Mutations in a minibinder against an actinomycete acetaldehyde dehydrogenase

The binder covers a surface of acetaldehyde dehydrogenase from Actinomycetes that consists largely of loops and short strands, where aromatic and aliphatic side chains lie beside charged ones.

The target sequence is: MDVEHELVRENPPESGAQAHARPLRALITRAAADLLVKLQERHGPVMFHQSGGCCDGSSPMCYPAGEFIVGDRDVLLGVLDVGTGVPVWISGPQFEAWKHTQLVIDVVAGRGGGFSLEAPEGVRFLSRGRAFTEDENRLLAQSPPLTGADYDRGERPAPGGTHVVAQAIDACPLPGAPRV

The starting minibinder, of 93 residues, is: MIELDLTEAEREAARAMVEALRKAADYYEGGEVTEQGLRANKEYWAEQATNGDLEALYDIVGLSAEELLGMDADELREKLDEVEEAIDEDERR

Predicted structure:
Amino acid sequence: MDVEHELVRENPPESGAQAHARPLRALITRAAADLLVKLQERHGPVMFHQSGGCCDGSSPMCYPAGEFIVGDRDVLLGVLDVGTGVPVWISGPQFEAWKHTQLVIDVVAGRGGGFSLEAPEGVRFLSRGRAFTEDENRLLAQSPPLTGADYDRGERPAPGGTHVVAQAIDACPLPGAPRV
Amino acid sequence: MIELDLTEAEREAARAMVEALRKAADYYEGGEVTEQGLRANKEYWAEQATNGDLEALYDIVGLSAEELLGMDADELREKLDEVEEAIDEDERR
């Protein structure tokens, strides 16, 4: 009977539910992105490696590319569309604890930690966390992120995506969702 | 001889640190990172393995933060081999 086949292919309800793209695991605020541009001008290519505890309030460390060695089990959260591209890494064990949370890199007053490149500027990068929705987690599970071992073999994520948001609160699970 | 008593999560963190620091030591010896870069890698991975409680590093990998930061690359590789063996023995128990 052709009606079941026709209904599955032509039924409007299934078309709208698949409109959302897979969310990005890492975003950056405009203020932090502007700082990253300045850091790239001064130091050349840069990278982030997320350090410390849970994603909210933790510190992403900013290093010159090539000076911090990405481990084989490290996970690439994404490549920020700032300047020439800024990869954001996290350790494998921390990814397992953190993988259900979107990282939004912001910048605040204070001094960055250790050898992080922003420290001389009198500011620090700061990760803010947004829990992914159940639908977002489902989409993310379909495409596991690259590891450092993948990267060493020459694998690279597709470039692109709009990573820069005006403020951390603009990281919304669905387009146009109202905020109270 | 290093003897460890780790949870599964601690064992995974310790392995990640060993793998990352061995690679960092190799890159340092090959001239691909500077001494400052090697130190940054040591500091980062010590913090990761302990979730920021550096005094706990000895319980996780059998070496203190002071020892780690003071080692040259050859000493570091030898110590990491010892730590990895201890992690493997802990896992087998």
């Amino acid at each position: 009977m052709d009606v079941e086949h026709e209904l599955v292919r032509e039924n409007p309800p299934e078309s709208g539910a698949q409109a959302h793209a897979r969310p990005l695991r890492a975003l950056i605020t405009r203020a932090a992105a502007d700082l990253l541009v300045k850091l790239q001008e001064r130091h050349g290519p840069v990278m982030f490696h997320q350090s410390g505890g849970c994603c909210d309030g933790s510190s992403p460390m900013c290093y010159p590319a090539g000076e911090f060695i990405v481990g084989d089990r490290d996970v690439l959260l994404g490549v920020l569309d700032v300047g020439t591209g800024v990869p954001v890494w996290i350790s494998g064990p921390q990814f397992e604890a953190w993988k259900h949370t979107q990282l939004v890199i912001d910048v605040v007053a204070g001094r960055g930690g250790g050898f992080s490149l922003e420290a001389p500027e009198g500011v620090r990068f700061l990760s803010r966390g947004r829990a992914f929705t159940e639908d977002e987690n489902r989409l993310l599970a379909q495409s596991p992120p690259l590891t450092g071992a993948d990267y060493d073999r020459g694998e690279r994520p597709a470039p692109g995506g709009t990573h820069v948001v005006a403020q951390a609160i603009d990281a919304c699970p669905l387009p146009g969702a109202p905020r109270v | 001889m290093i003897e460890l008593d780790l949870t599964e999560a601690e064992r995974e963190a310790a392995r990640a640190m060993v793998e990352a620091l061995r690679k960092a030591a190799d890159y340092y010896e090959g001239g691909e990172v500077t001494e400052q870069g090697l130190r940054a890698n040591k500091e980062y991975w010590a913090e990761q393995a302990t979730n920021g409680d550096l005094e706990a590093l000895y319980d996780i990998v059998g070496l203190s933060a002071e020892e780690l930061l003071g080692m040259d690359a050859d000493e570091l590789r030898e110590k990491l081999d010892e730590v990895e063996e201890a992690i493997d023995e802990d896992e087998r128990r």

All structures and outcomes here are computed predictions, untested by experiment.

In the starting design, the binder's first helix lays Lys23, Ala24 and Tyr27 against target Ile69, while its Glu19 pairs with target Arg73 and its Lys23 with target Asp72 and Asp152. Thr34, in the following loop, hydrogen-bonds to target Glu67. The second helix meets target Phe115 through Arg39, Ala40 and Glu43, and target Phe68 through Asn41, Tyr44 and Trp45. Each mutant is built on the working design, the best so far, and compared with it.

Glu32→Asn + Tyr44→Val is predicted to weaken binding. Glu32 only grazes target Gly66, whereas Tyr44 rests on target His49, Ser51 and Phe68 and hydrogen-bonds to His49 and the Gln50 backbone. The mutant cannot be placed reliably on the target. Valine has neither the reach nor the hydroxyl of tyrosine, making it the likelier cause, though the mutations are not tested apart.

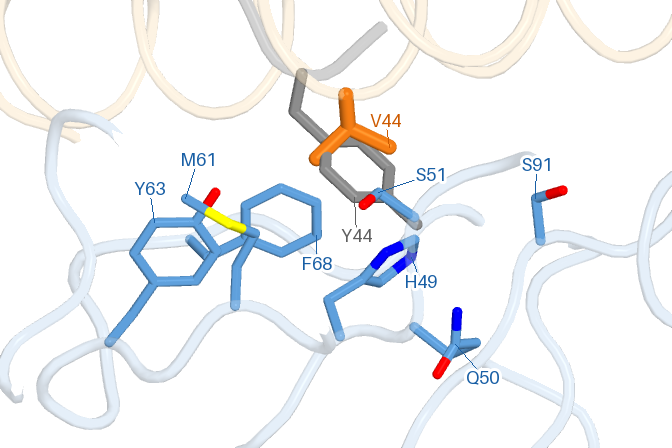
Tyr44→Val near target His49, Ser51 and Phe68, with the old side chain gray, the new one orange and target residues blue. The close-ups each come from a single predicted structure, whose polar contacts are dashed; a bond that most other predictions lack is treated as absent in the text.

Tyr27→Asp + Glu32→Asn also scores below the starting design, and its binding mode is uncertain. Tyr27 normally covers target Ile69, and a short, charged aspartate is a poor partner for that hydrocarbon side chain. Glu32→Asn is common to both mutants so far, however, and could contribute to each loss.

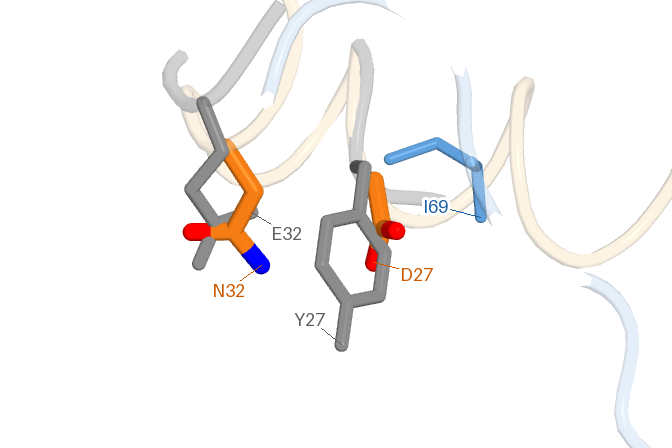
Tyr27→Asp + Glu32→Asn overlaid on the earlier design's pose, with target Ile69.

Ala24→Ile + Trp45→Tyr is a poorer predicted binder, with no dependable modelled complex. In the starting design Ala24 touches target Ile69, and Trp45 lies against target Phe68, Asp74 and Ser91. Isoleucine may crowd the first site, or the smaller tyrosine ring may underfill the second.

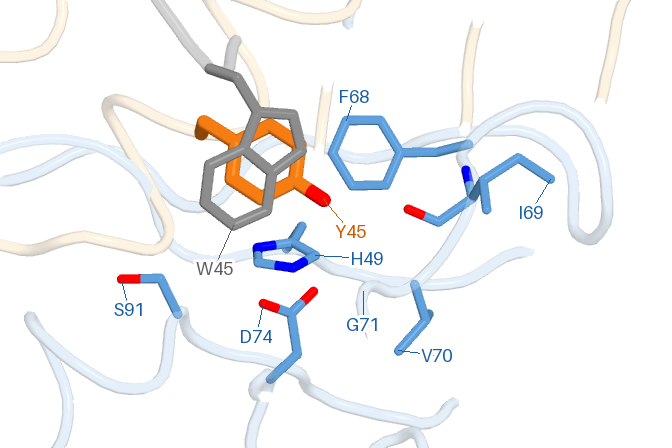
Trp45→Tyr overlaid on the earlier design's pose, near target Phe68, Asp74 and Ser91.

Gln36→Phe + Glu43→Met is predicted to strengthen binding. Where Gln36 only brushed target Phe115, the new ring packs against both Phe115 and Pro64. Met43 keeps the glutamate's contact with Phe115 but carries no charge, and the backbone of binder Gly37 gains a hydrogen bond to target Glu67. Both mutations put nonpolar surface against a nonpolar patch, which plausibly explains the gain, although their shares are unknown. This mutant becomes the working design.

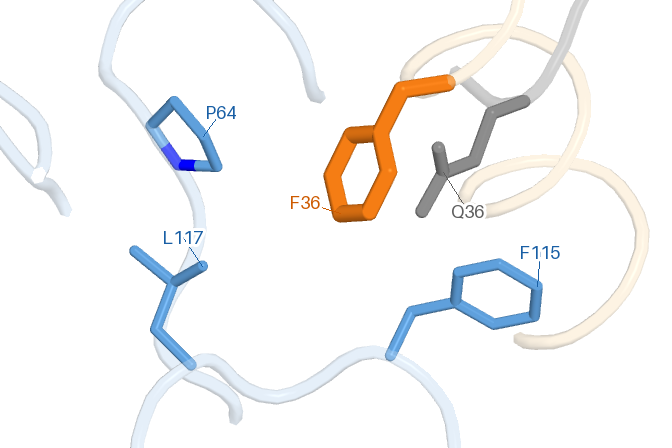
Gln36→Phe with target Pro64, Phe115 and Leu117.

Lys23→His + Tyr27→Met gives a predicted loss. His23 still lies on target Ile69 but lacks the lysine's salt bridge to Asp72, and Met27 makes only glancing contact with target Gly66 and Ile69. The binder shifts: its Ala40 and Met43 leave target Phe115, and its Asn41 trades Phe68 for Ile69. New contacts, including binder Phe36 with target Tyr63 and binder Tyr44 with target Asp74, apparently do not compensate.

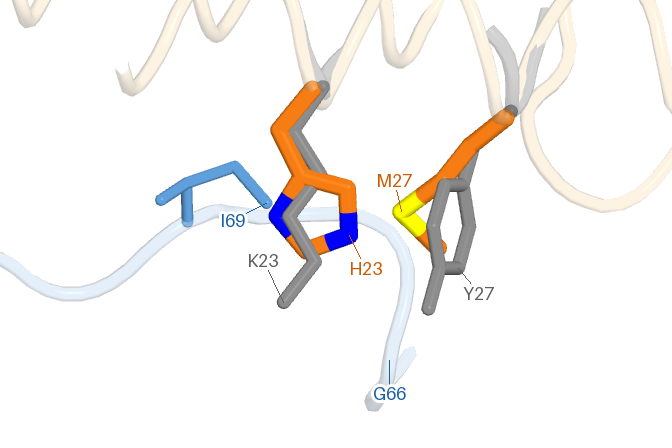
Lys23→His + Tyr27→Met with target Gly66 and Ile69, the old binder overlaid on the new pose.

With Ala24→Val + Tyr44→Phe, predicted binding falls sharply and no clear placement emerges. In the working design Ala24 lies at the edge of target Ile69, while Tyr44 packs among target His49, Ser51, Met61 and Phe68 and hydrogen-bonds to His49 and the Gln50 backbone. Phenylalanine keeps the ring but removes the hydroxyl. That may matter, but so may valine, whose branched side chain is bulkier and less suited to a helix than alanine's.

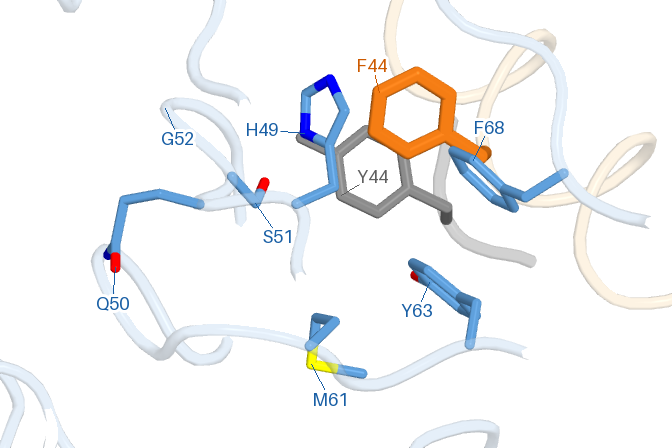
Tyr44→Phe among target His49, Gln50, Ser51, Met61 and Phe68.

Tyr27→Leu + Tyr44→Trp scores below the working design. Leu27 scarcely reaches target Ile69. Trp44 packs on target His49, Tyr63 and Phe68, but gives up the tyrosine's hydrogen bonds and its contacts with Ser51 and Met61. Elsewhere, binder Glu12 gains a salt bridge to target Arg73, binder Glu19 comes close to the like-charged target Asp72, and binder Ala40 leaves target Tyr63. A poorer fit at either mutated position could account for the result.

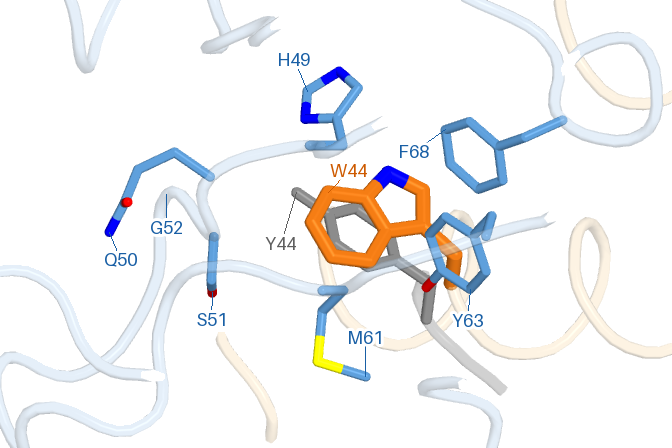
Tyr44→Trp near target His49, Tyr63 and Phe68.

Gly37→Gln + Ala40→Glu is much less likely to bind, by the model, which finds no settled arrangement for it. Gly37 brings its backbone close enough to hydrogen-bond to target Glu67, and Ala40 fits against target Tyr63 and Phe115. Longer side chains probably obstruct this close approach, and the glutamate would also put a charge against aromatic rings.

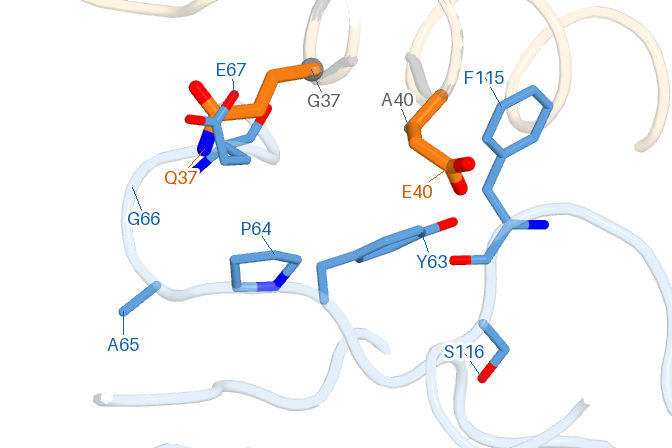
Gly37→Gln + Ala40→Glu overlaid on the earlier design's pose, near target Tyr63, Glu67 and Phe115.

Lys23→Leu + Phe36→Met brings a large predicted loss and leaves the binder's position unresolved. Leucine could in principle pack on target Ile69 as the lysine does, but it cannot pair with Asp72. Methionine replaces the flat ring against target Pro64 and Phe115 with a flexible chain. Both mutations stay compatible with nonpolar packing, which suggests that hydrophobicity alone is not enough at one or both positions.

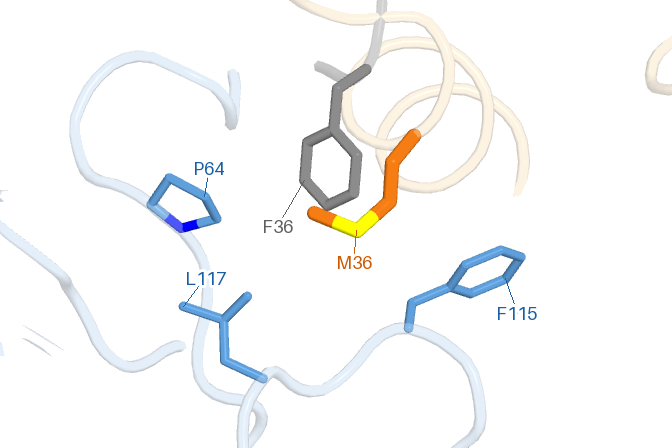
Phe36→Met with target Pro64, Phe115 and Leu117.

Lys23→Ile + Tyr27→Gln scores far below the working design, again without a trustworthy complex. Both original residues lie on target Ile69. The mutant loses the charge that pairs with target Asp72 and swaps an aromatic ring for a polar amide, so it probably weakens the first helix's electrostatic and nonpolar contacts together.

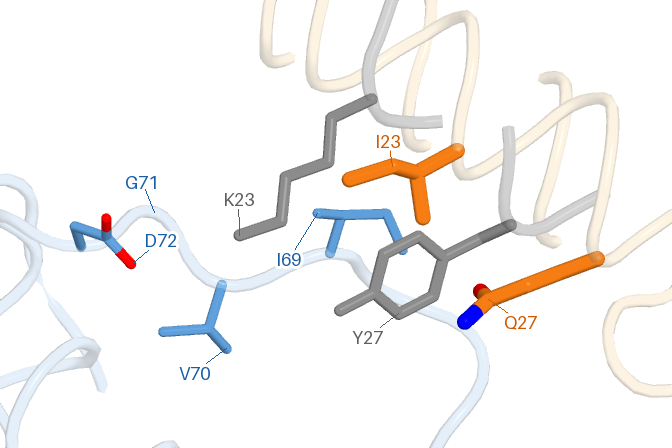
Lys23→Ile + Tyr27→Gln beside target Ile69 and Asp72.

Ala24→Ile + Gly37→Ala is predicted to weaken binding severely, and the model cannot settle on an orientation. Ala24 sits just at target Ile69, and the Gly37 backbone bonds to target Glu67. Even an added methyl group may be too much at position 37. Yet every enlargement of Ala24 so far has also accompanied a loss, so crowding at either site is possible.

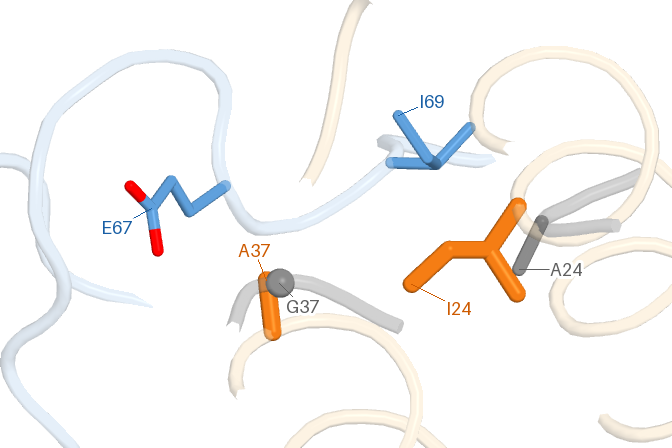
Ala24→Ile + Gly37→Ala with target Glu67 and Ile69.

Arg39→Trp + Tyr44→Ile is a poorer predicted binder. Arg39 lies along target Phe115, but Trp39 finds no lasting partner. Ile44 touches target Tyr63 and Phe68 while losing the tyrosine's hydrogen bonds and its packing on His49, Ser51 and Met61. The binder moves, pulling its Phe36 off target Pro64 and Phe115 and breaking its Thr34 backbone bond to Glu67. The first helix picks up contacts with target Arg73, Pro93 and Asp152, but these seem not to offset the losses.

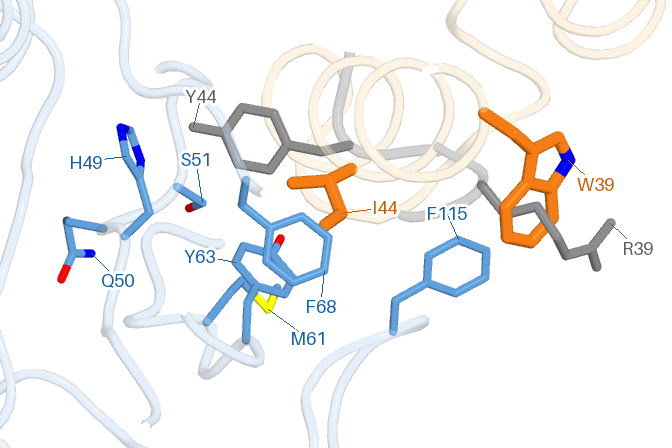
Arg39→Trp + Tyr44→Ile near target His49, Tyr63, Phe68 and Phe115.

A large predicted loss follows Asn41→Phe + Gln48→Phe, for which no reliable complex is obtained. Asn41 hydrogen-bonds to the backbone of target Glu67 and Ile69 and packs on Phe68, while Gln48 bonds to the backbone of target Gly52. Side-chain amides suit exposed backbone because they both donate and accept hydrogen bonds. Phenylalanine does neither, and its bulk may add to the problem.

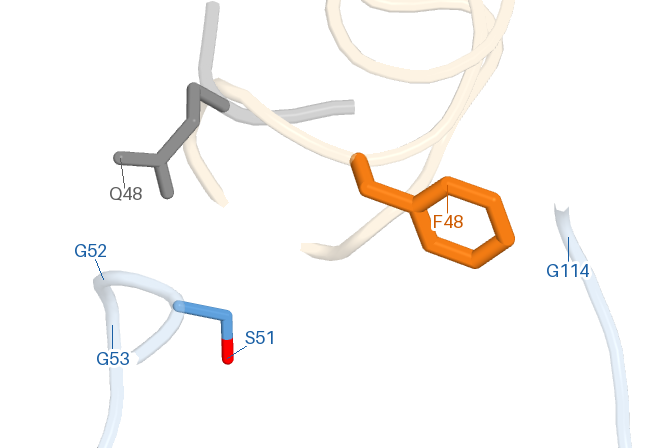
Gln48→Phe overlaid on the earlier design's pose, near target Ser51, Gly52 and Gly53.

Glu32→Lys + Ala40→Asn is a far poorer predicted binder, and its placement is uncertain. The charge reversal affects a residue with only a faint contact, at target Gly66. The asparagine puts a larger, polar group where alanine fits against target Tyr63 and Phe115. This echoes the loss with glutamate at position 40, though neither substitution is tested alone.

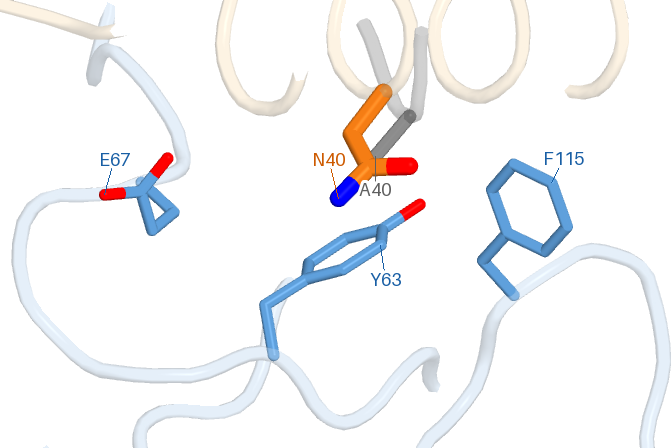
Ala40→Asn with target Tyr63, Glu67 and Phe115.

Tyr27→Trp + Arg39→Gln leaves predicted binding essentially unchanged. Trp27 covers target Ile69 as the tyrosine does, and Gln39 keeps the arginine's contact with target Phe115. This suggests that position 27 accepts another large aromatic ring and that position 39 does not need a positive charge. The working design is retained.

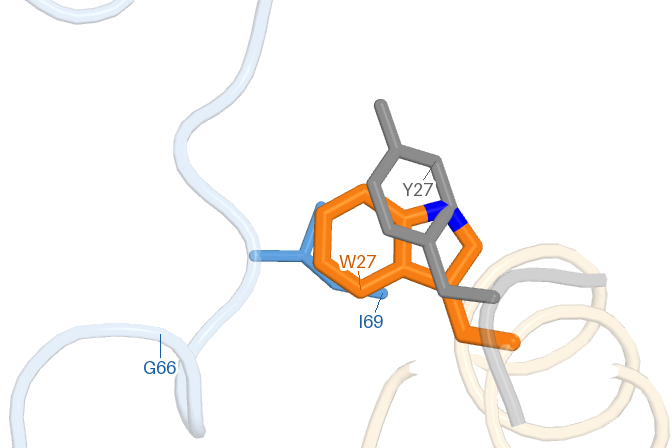
Tyr27→Trp with target Gly66 and Ile69.

Ala16→Asp + Val61→Arg gives a large predicted gain. Ala16 has no persistent target contact, whereas Asp16 forms a salt bridge with target Arg73, which binder Glu12 now engages too. Binder Asn41 adds packing on target Ile69. Binder Tyr44 loses its hydrogen bond to target His49, so that bond appears dispensable. The acidic pairing with Arg73 is the most direct explanation of the gain. Position 61, in a binder loop, has no regular target contact before or after, but an indirect contribution cannot be excluded. Both mutations enter the working design.

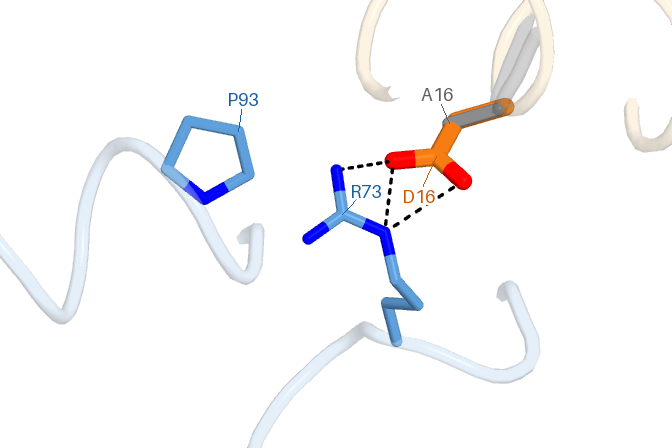
Ala16→Asp with target Arg73 and Pro93, the old binder overlaid on the new pose.

Glu12→Gln + Phe36→Tyr scores about level with the working design and is not adopted. Gln12 rests against target Arg73 without the former salt bridge. Tyr36 keeps the packing on target Pro64 and Phe115, adds contact with Glu67 and hydrogen-bonds to the Phe115 backbone. The mutations may each be neutral, or a gain at one may cancel a loss at the other.

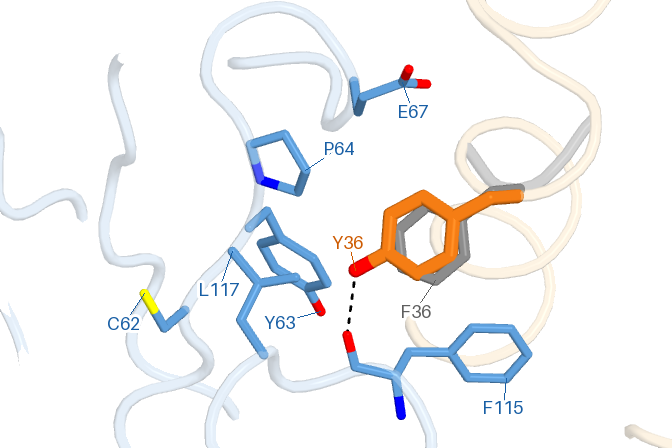
Phe36→Tyr with target Pro64, Glu67 and Phe115.

The best design overall carries Ala16→Asp + Gln36→Phe + Glu43→Met + Val61→Arg. It is a far better predicted binder than the starting design, and its interface is modelled with confidence.

Its sequence is: MIELDLTEAEREAARDMVEALRKAADYYEGGEVTEFGLRANKMYWAEQATNGDLEALYDIRGLSAEELLGMDADELREKLDEVEEAIDEDERR

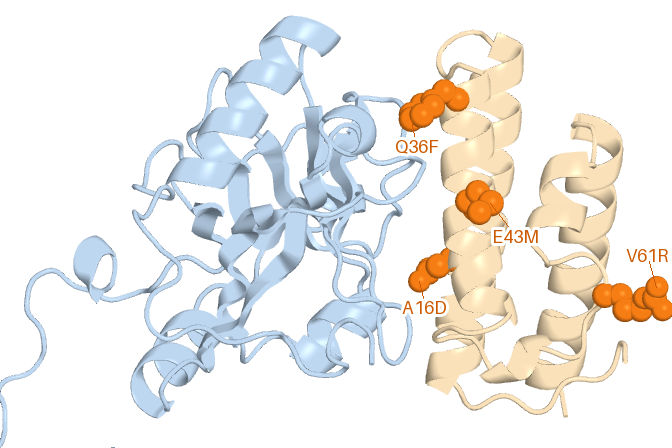
The final complex, with the target pale blue, the binder pale orange and side chains that differ from the start as orange spheres.

Because the mutations come in pairs, the preferences at single positions remain inferences. On the binder's first helix, the predictions favor acidic residues facing target Arg73, notably Asp16, with Glu12 less clearly needed. They also favor Lys23, which both packs on target Ile69 and pairs with Asp72, and a large aromatic residue, tyrosine or tryptophan, at position 27 over Ile69. Binder Glu19 remains near target Asp72, a possible repulsion that is untested.

Further along the binder, the predictions favor phenylalanine or tyrosine at position 36 against target Pro64 and Phe115, with methionine at 43 and arginine or glutamine at 39 also resting on Phe115. Binder Thr34, Gly37 and Asn41 supply hydrogen bonds to the target loop around Glu67 and Ile69. Against target His49 and Phe68, no mutant replacing binder Tyr44 matches the original. The changes to avoid, by these predictions, are larger side chains at binder positions 24, 37 and 40, removal of the charge at 23, nonaromatic residues at 27 or 36, and bulky rings in place of the backbone-binding amides at 41 and 48.